Scientist: What surface does the binder cover on this Salmonella replication protein? The binder is a 93-residue minibinder.

Target: ELSGREVRVLNAIIRLTYGWSKKSDRIANSLIADKTTLKVKHVSAAVLSLAYRNIIILRRIGQTRYIGINTNLDKWAYSKPHCS

Starting binder: MAKLSLKNLNSQFDEITDQMDKAIEALAAGNISGANQSADKLQNYIARFKAELKKYEKSSKSSRKFLKFLAKLLKIILKQIKKRIAKKEKKSQ

Computed backbone of the complex, before any changes:
Amino acid sequence: ELSGREVRVLNAIIRLTYGWSKKSDRIANSLIADKTTLKVKHVSAAVLSLAYRNIIILRRIGQTRYIGINTNLDKWAYSKPHCS
Amino acid sequence: MAKLSLKNLNSQFDEITDQMDKAIEALAAGNISGANQSADKLQNYIARFKAELKKYEKSSKSSRKFLKFLAKLLKIILKQIKKRIAKKEKKSQ
């Protein structure tokens, strides 16, 4: 269902938010890449995939991106979105 | 007898996510035995986390929903890790 990179990135986001008692935080792709030992391009792809799946929420407040986990688990898509 | 607080839950949460990282790192290194050991620990740690959450059942509605969400989130991640381990075991045979 989720790829290995998606799981690594998701776990890093969870640690960077709920591990610091926050529901969302300013999280750059480079920080995630550091924590996961993934290349930034792979982190970027995984972040966008997780957002597309409704697993994470990306919000822009001013010039800052915030990342948080979507607490509505019924919205999470675990399979690839299909076109049909 | 442990005192209930968000500090205790945060500590357990940190331990769980640390073990998840260890399982994921073991899989990346091809260490299936290490990944399985971490997954077994995770199963026990999540069960303990869920049991700790029962002490919060009389808290506010929003607190109960948040804690139940965390428990479900952790179980979901463990399920994905176990799927990855099984996939690696099949390829190694």

Colleague: Mostly a target helix bearing V7, R8, L10, N11, I14, R15 and Y18, plus a neighbouring patch around the target's I69, L73, W76 and Y78. The binder's first helix lies along the polar side, and its third covers the more hydrophobic side. The structures are predictions, and every change in binding comes from computational scoring rather than measurement.

Scientist: Are the binder swaps L70W and R84E together likely to hurt the interaction?

Colleague: Yes, predicted binding is worse. Originally these third-helix residues rest against the target's Y18 and G4, respectively. The candidate has no reliable pose, so neither the added bulk nor the reversed charge can be singled out.

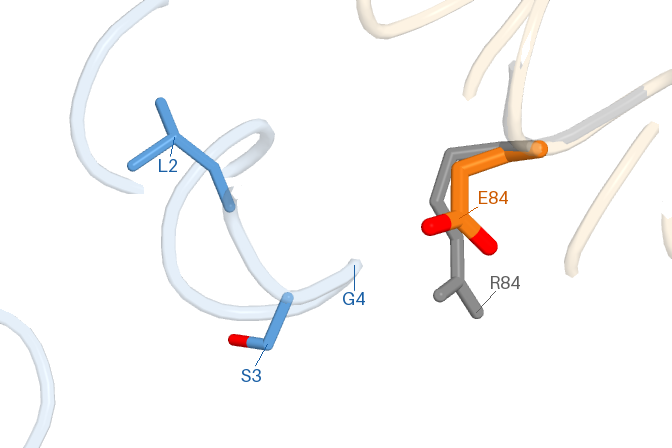
R84E, overlaid on the earlier pose near target L2, S3 and G4, with the old side chain gray, the new one orange and target residues blue. Throughout, dashed lines are the polar contacts of just the one model drawn; the discussion ignores those that don't recur across predictions.

Scientist: With M20A and A23V, would the binder hold on more firmly?

Colleague: No, about as firmly, by prediction. In the first helix, methionine 20 lies against the target's N11, which alanine only grazes. Position 23 has no consistent target contact either way. The starting design remains the running best.

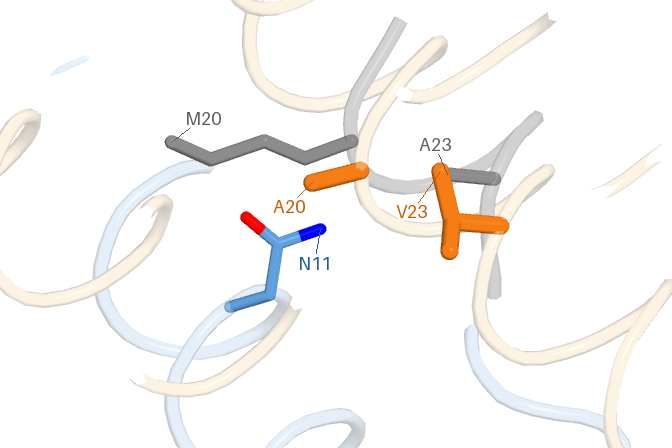
M20A and A23V, with target N11.

Scientist: Is the K72L candidate worse than the running best?

Colleague: No, it is predicted to be equivalent. Lysine and leucine both lean on the target's L73 from the third helix. A carbon chain may be all this contact needs, and lysine already has one.

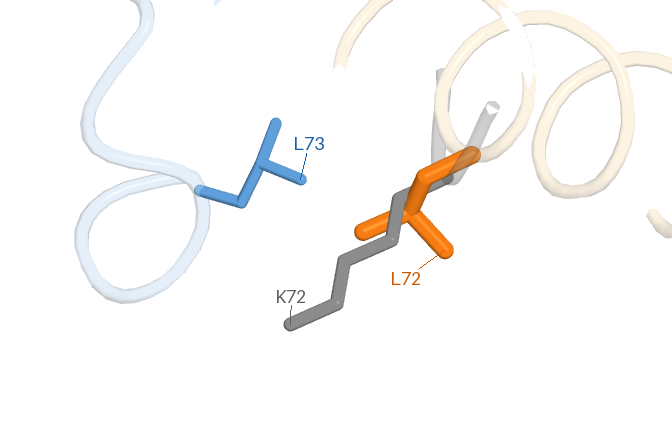
K72L beside target L73.

Scientist: Is K83R worth synthesizing for tighter binding?

Colleague: Probably not; predicted binding looks unchanged. Either positive side chain, late in the third helix, merely brushes the target's E1. The binder's L73 picks up the target's I69, without evident benefit.

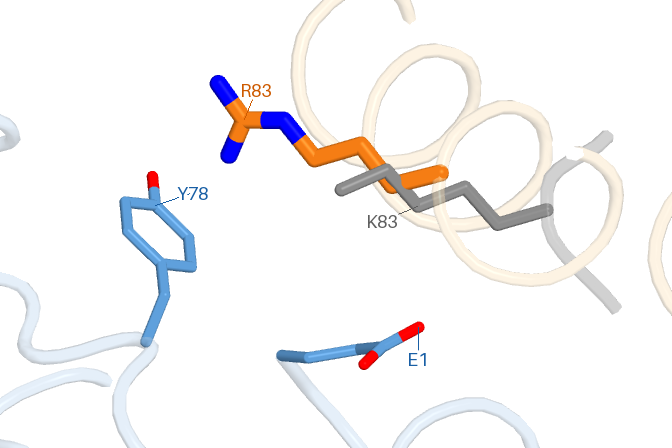
K83R near target E1 and Y78.

Scientist: Does R84G leave binding unchanged?

Colleague: Yes, essentially, in the prediction. Arginine sits against the target's G4, whereas glycine makes no lasting contact. That suggests the arginine contributes little in this design, which stays the running best.

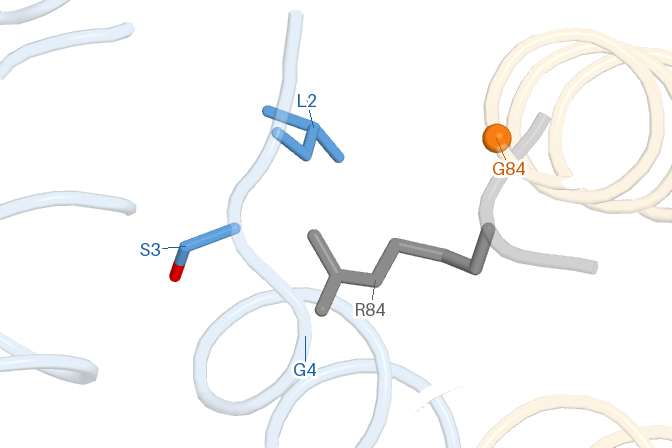
R84G near target L2, S3 and G4.

Scientist: Is M20V likely to hurt the interaction?

Colleague: No, it is expected to help. Valine keeps methionine's contact with the target's N11, and the binder's L73 gains the target's I69, though that also happens with K83R. Perhaps a compact, branched side chain fits more snugly than flexible methionine while reaching farther than alanine. This becomes the running best.

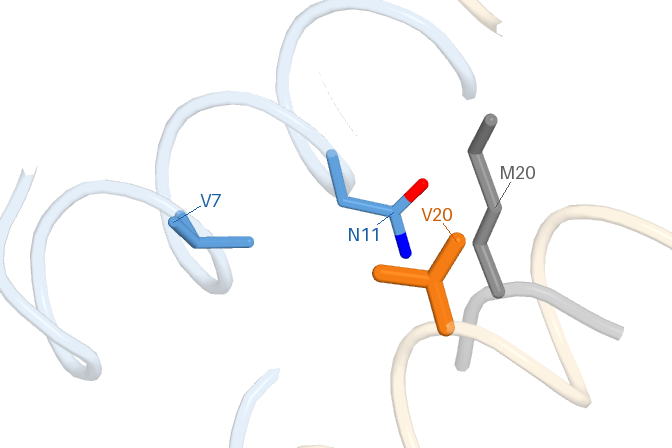
M20V beside target V7 and N11.

Scientist: Would adding Q80K give a firmer hold?

Colleague: No, the predicted hold is far weaker. This third-helix glutamine hydrogen-bonds to the backbone of the target's L2 and nestles against L2 and Y78. Lysine retains only Y78, and the binder's K87 loses its salt bridge to the target's E1. The neutral amide seems to secure the start of the target chain.

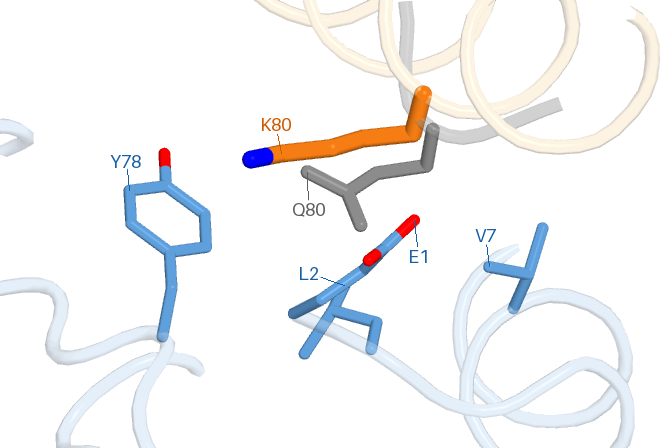
Q80K among target E1, L2, V7 and Y78.

Scientist: Is the I77D candidate worse than the running best?

Colleague: Yes, far worse by prediction. Isoleucine reaches from the third helix to the target's V7, L10 and I14. With aspartate, no dependable pose emerges. A likely reason is the cost of taking a charge out of water and placing it among hydrocarbon side chains.

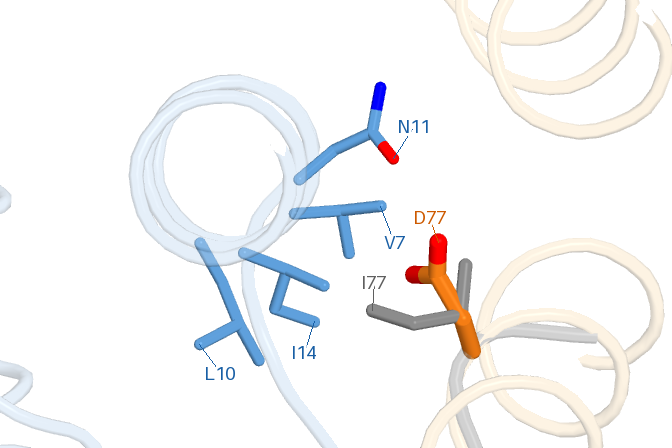
I77D, overlaid on the earlier pose, with target V7, L10, N11 and I14.

Scientist: Is E25D worth synthesizing?

Colleague: Yes, likely so; predicted binding improves greatly. Both acids form a salt bridge from the first helix to the target's R8. Nearby, the binder's T17 changes how it hydrogen-bonds to the target's N11 and loses a bond to R15, while the binder's I77 gains contact with that same N11. The shorter acid may seat the helix better, but the contacts don't explain so large a gain. It joins M20V in the running best.

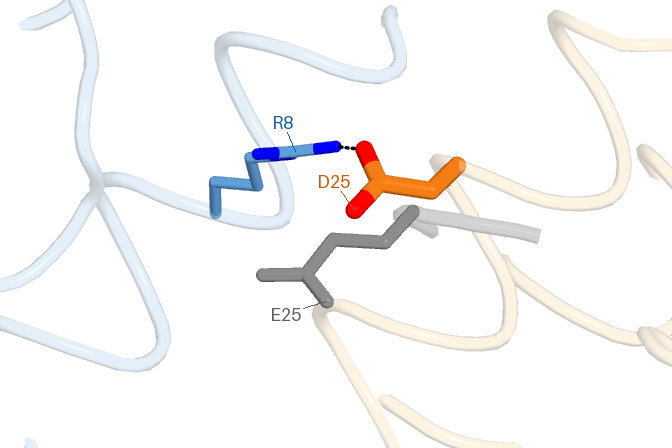
E25D beside target R8.

Scientist: Does R84Y leave binding unchanged?

Colleague: No, computed binding goes down. In the current design, arginine forms a salt bridge with the target's E1, bonds to the L2 backbone and touches S3 and G4. Tyrosine bonds to the target backbone from L2 to G4 and reaches V7, but gives up the salt bridge. Since glycine is tolerated in the starting design, either the charge matters more now or the ring fits awkwardly.

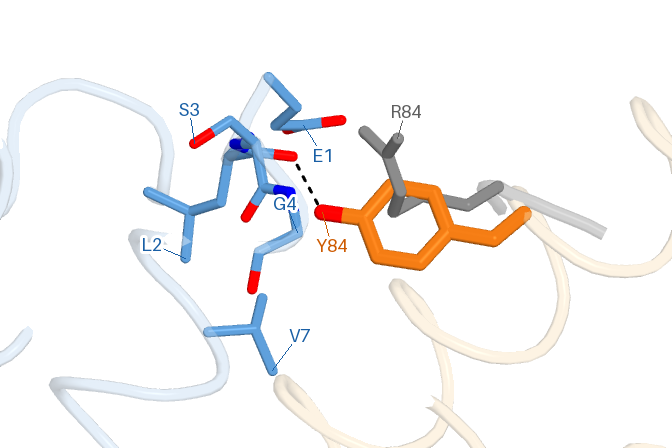
R84Y with target E1, L2, S3, G4 and V7.

Scientist: Are D18N and A28D together likely to hurt the interaction?

Colleague: No, they should help, according to the prediction. Neither first-helix position has a stable target contact beforehand. Now the binder's N18 hydrogen-bonds to the target's R15, and its D28 forms a salt bridge with the target's R8, although its D14 loses one with R15. Both new side chains suit arginine, so the credit can't be divided. Both carry forward into the running best.

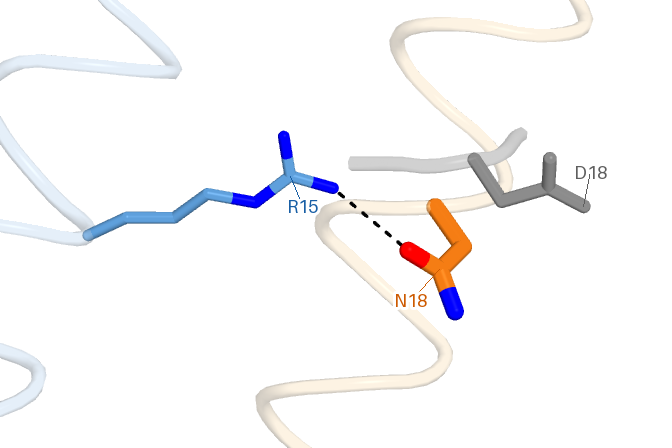
D18N beside target R15.

Scientist: Would F66R make the binder hold on more firmly?

Colleague: No, less firmly, as modelled. This third-helix phenylalanine spreads over the target's Y18 and the loop residues S21, K22 and K23. Arginine keeps Y18 and S21, adding a hydrogen bond to the serine, but loses the lysines. A neutral ring plausibly suits their carbon chains better than another positive charge does.

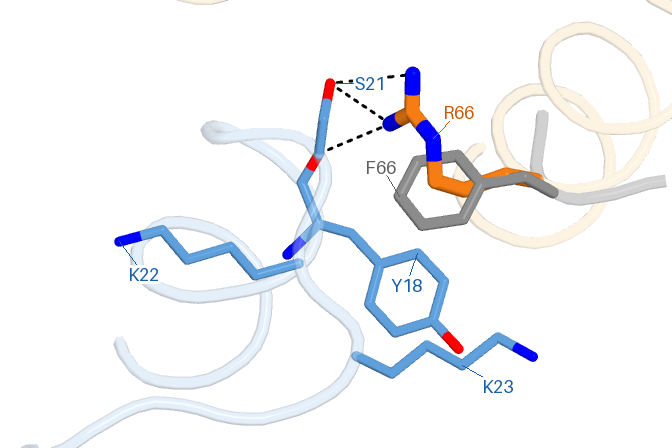
F66R with target Y18, S21, K22 and K23.

Scientist: Is the candidate with D21N and I77L worse than the running best?

Colleague: Yes, it is predicted to be worse. In the first helix, aspartate 21 hydrogen-bonds to the target's N11 and pairs with R15; asparagine abandons both for the backbone of the target's K35. At binder position 77, leucine extends the contact from the target's L10 to N11 and I14. The lost salt bridge is a suspect, but the swaps aren't separated here.

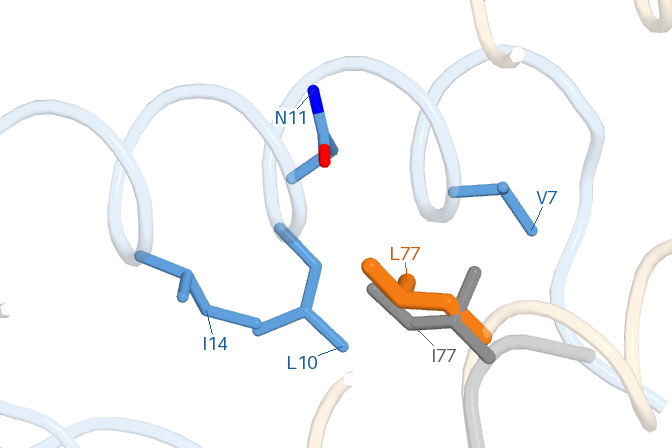
I77L among target V7, L10, N11 and I14.

Scientist: Is I81L worth synthesizing?

Colleague: No, it is expected to bind worse. Both side chains only skim the target's V7 from the third helix, so the local contacts don't explain it. Farther away, the binder's T17 and N18 lose hydrogen bonds to the target's R15, which may reflect a shift in seating.

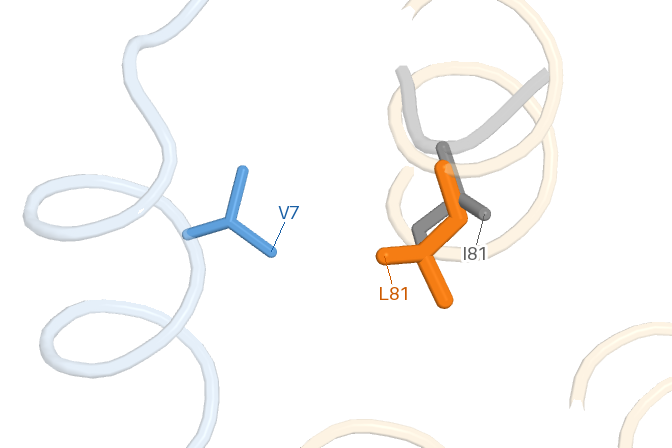
I81L near target V7.

Scientist: Does D21T leave binding unchanged?

Colleague: No, predicted binding falls. Threonine loses aspartate's links to the target's N11 and R15 and scarcely reaches R8. The binder's N10 gains bonds to the target's G19 and W20, apparently without making up the loss. This lone swap supports the idea that position 21 needs its negative charge.

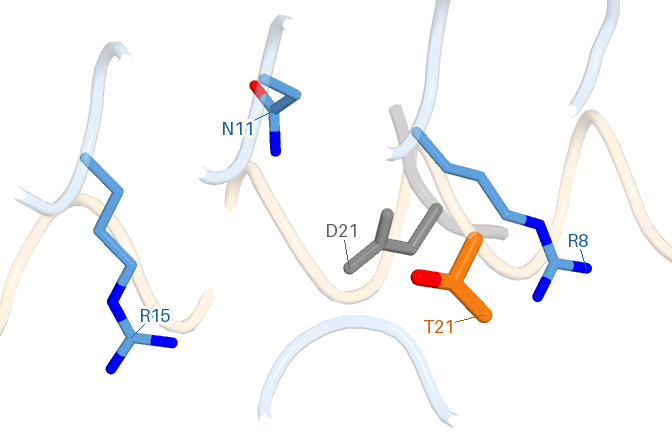
D21T with target R8, N11 and R15.

Scientist: Is F69W likely to hurt the interaction?

Colleague: Yes, the predicted loss is large. From the third helix, both rings touch the target's Y18, I69, T71 and L73, and tryptophan even adds a hydrogen bond to the T71 backbone. However, the binder's F66 loses the target's S21 and K22. The bigger ring may push its neighbours out of place.

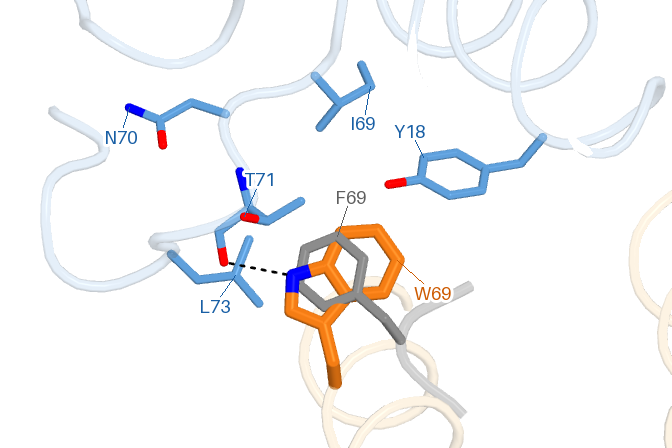
F69W among target Y18, I69, N70, T71 and L73.

Scientist: Would Q80D give a firmer hold?

Colleague: No, a much weaker one is predicted. Aspartate bonds to the backbone of the target's E1, giving up glutamine's bond to L2 and its packing against L2 and Y78. It is shorter and has no side-chain hydrogen to donate. Taken with Q80K, this suggests the site prefers glutamine's reach and amide to either charge.

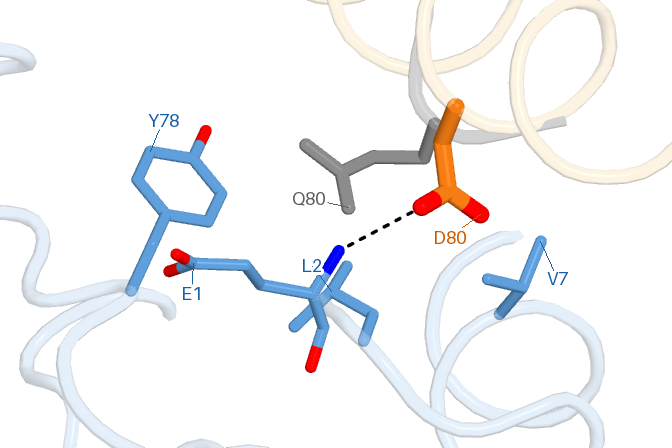
Q80D with target E1, L2, V7 and Y78.

Scientist: Which design comes out best overall?

Colleague: The one carrying M20V, E25D, D18N and A28D, all in the first helix. It is predicted to bind far better than the start, with a confidently modelled interface.

Final binder: MAKLSLKNLNSQFDEITNQVDKAIDALDAGNISGANQSADKLQNYIARFKAELKKYEKSSKSSRKFLKFLAKLLKIILKQIKKRIAKKEKKSQ

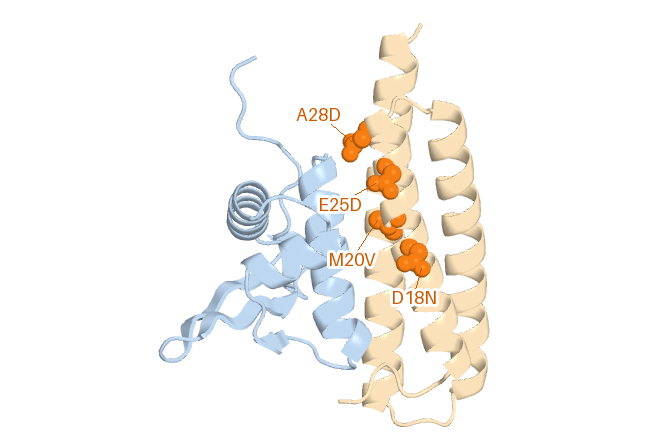
The final complex, with the target pale blue, the binder pale orange and side chains that differ from the start as orange spheres.

Scientist: So what does this target want from a binder?

Colleague: Along the first helix, the predictions favor acidic and polar partners for the target's arginines. The binder's D21 meets the target's N11 and R15, and its D25 meets R8, where aspartate outperforms glutamate. Binder N18 and D28 help as a pair, and compact valine suits position 20.

Along the third helix, they favor closely fitted hydrophobic side chains: phenylalanines at binder positions 66 and 69 around the target's Y18, and isoleucine at 77 against the target's L10. The binder's Q80 should stay to hold the target's L2 backbone, and its R84 is preferable to tyrosine near the target's E1. Binder positions 72 and 83 tolerate the swaps tried.

The predictions argue against charges at binder positions 66, 77 and 80, a larger ring at 69, leucine at 81, and removing the acid at 21. A new hydrogen bond seems a poor trade when it displaces good packing or a salt bridge.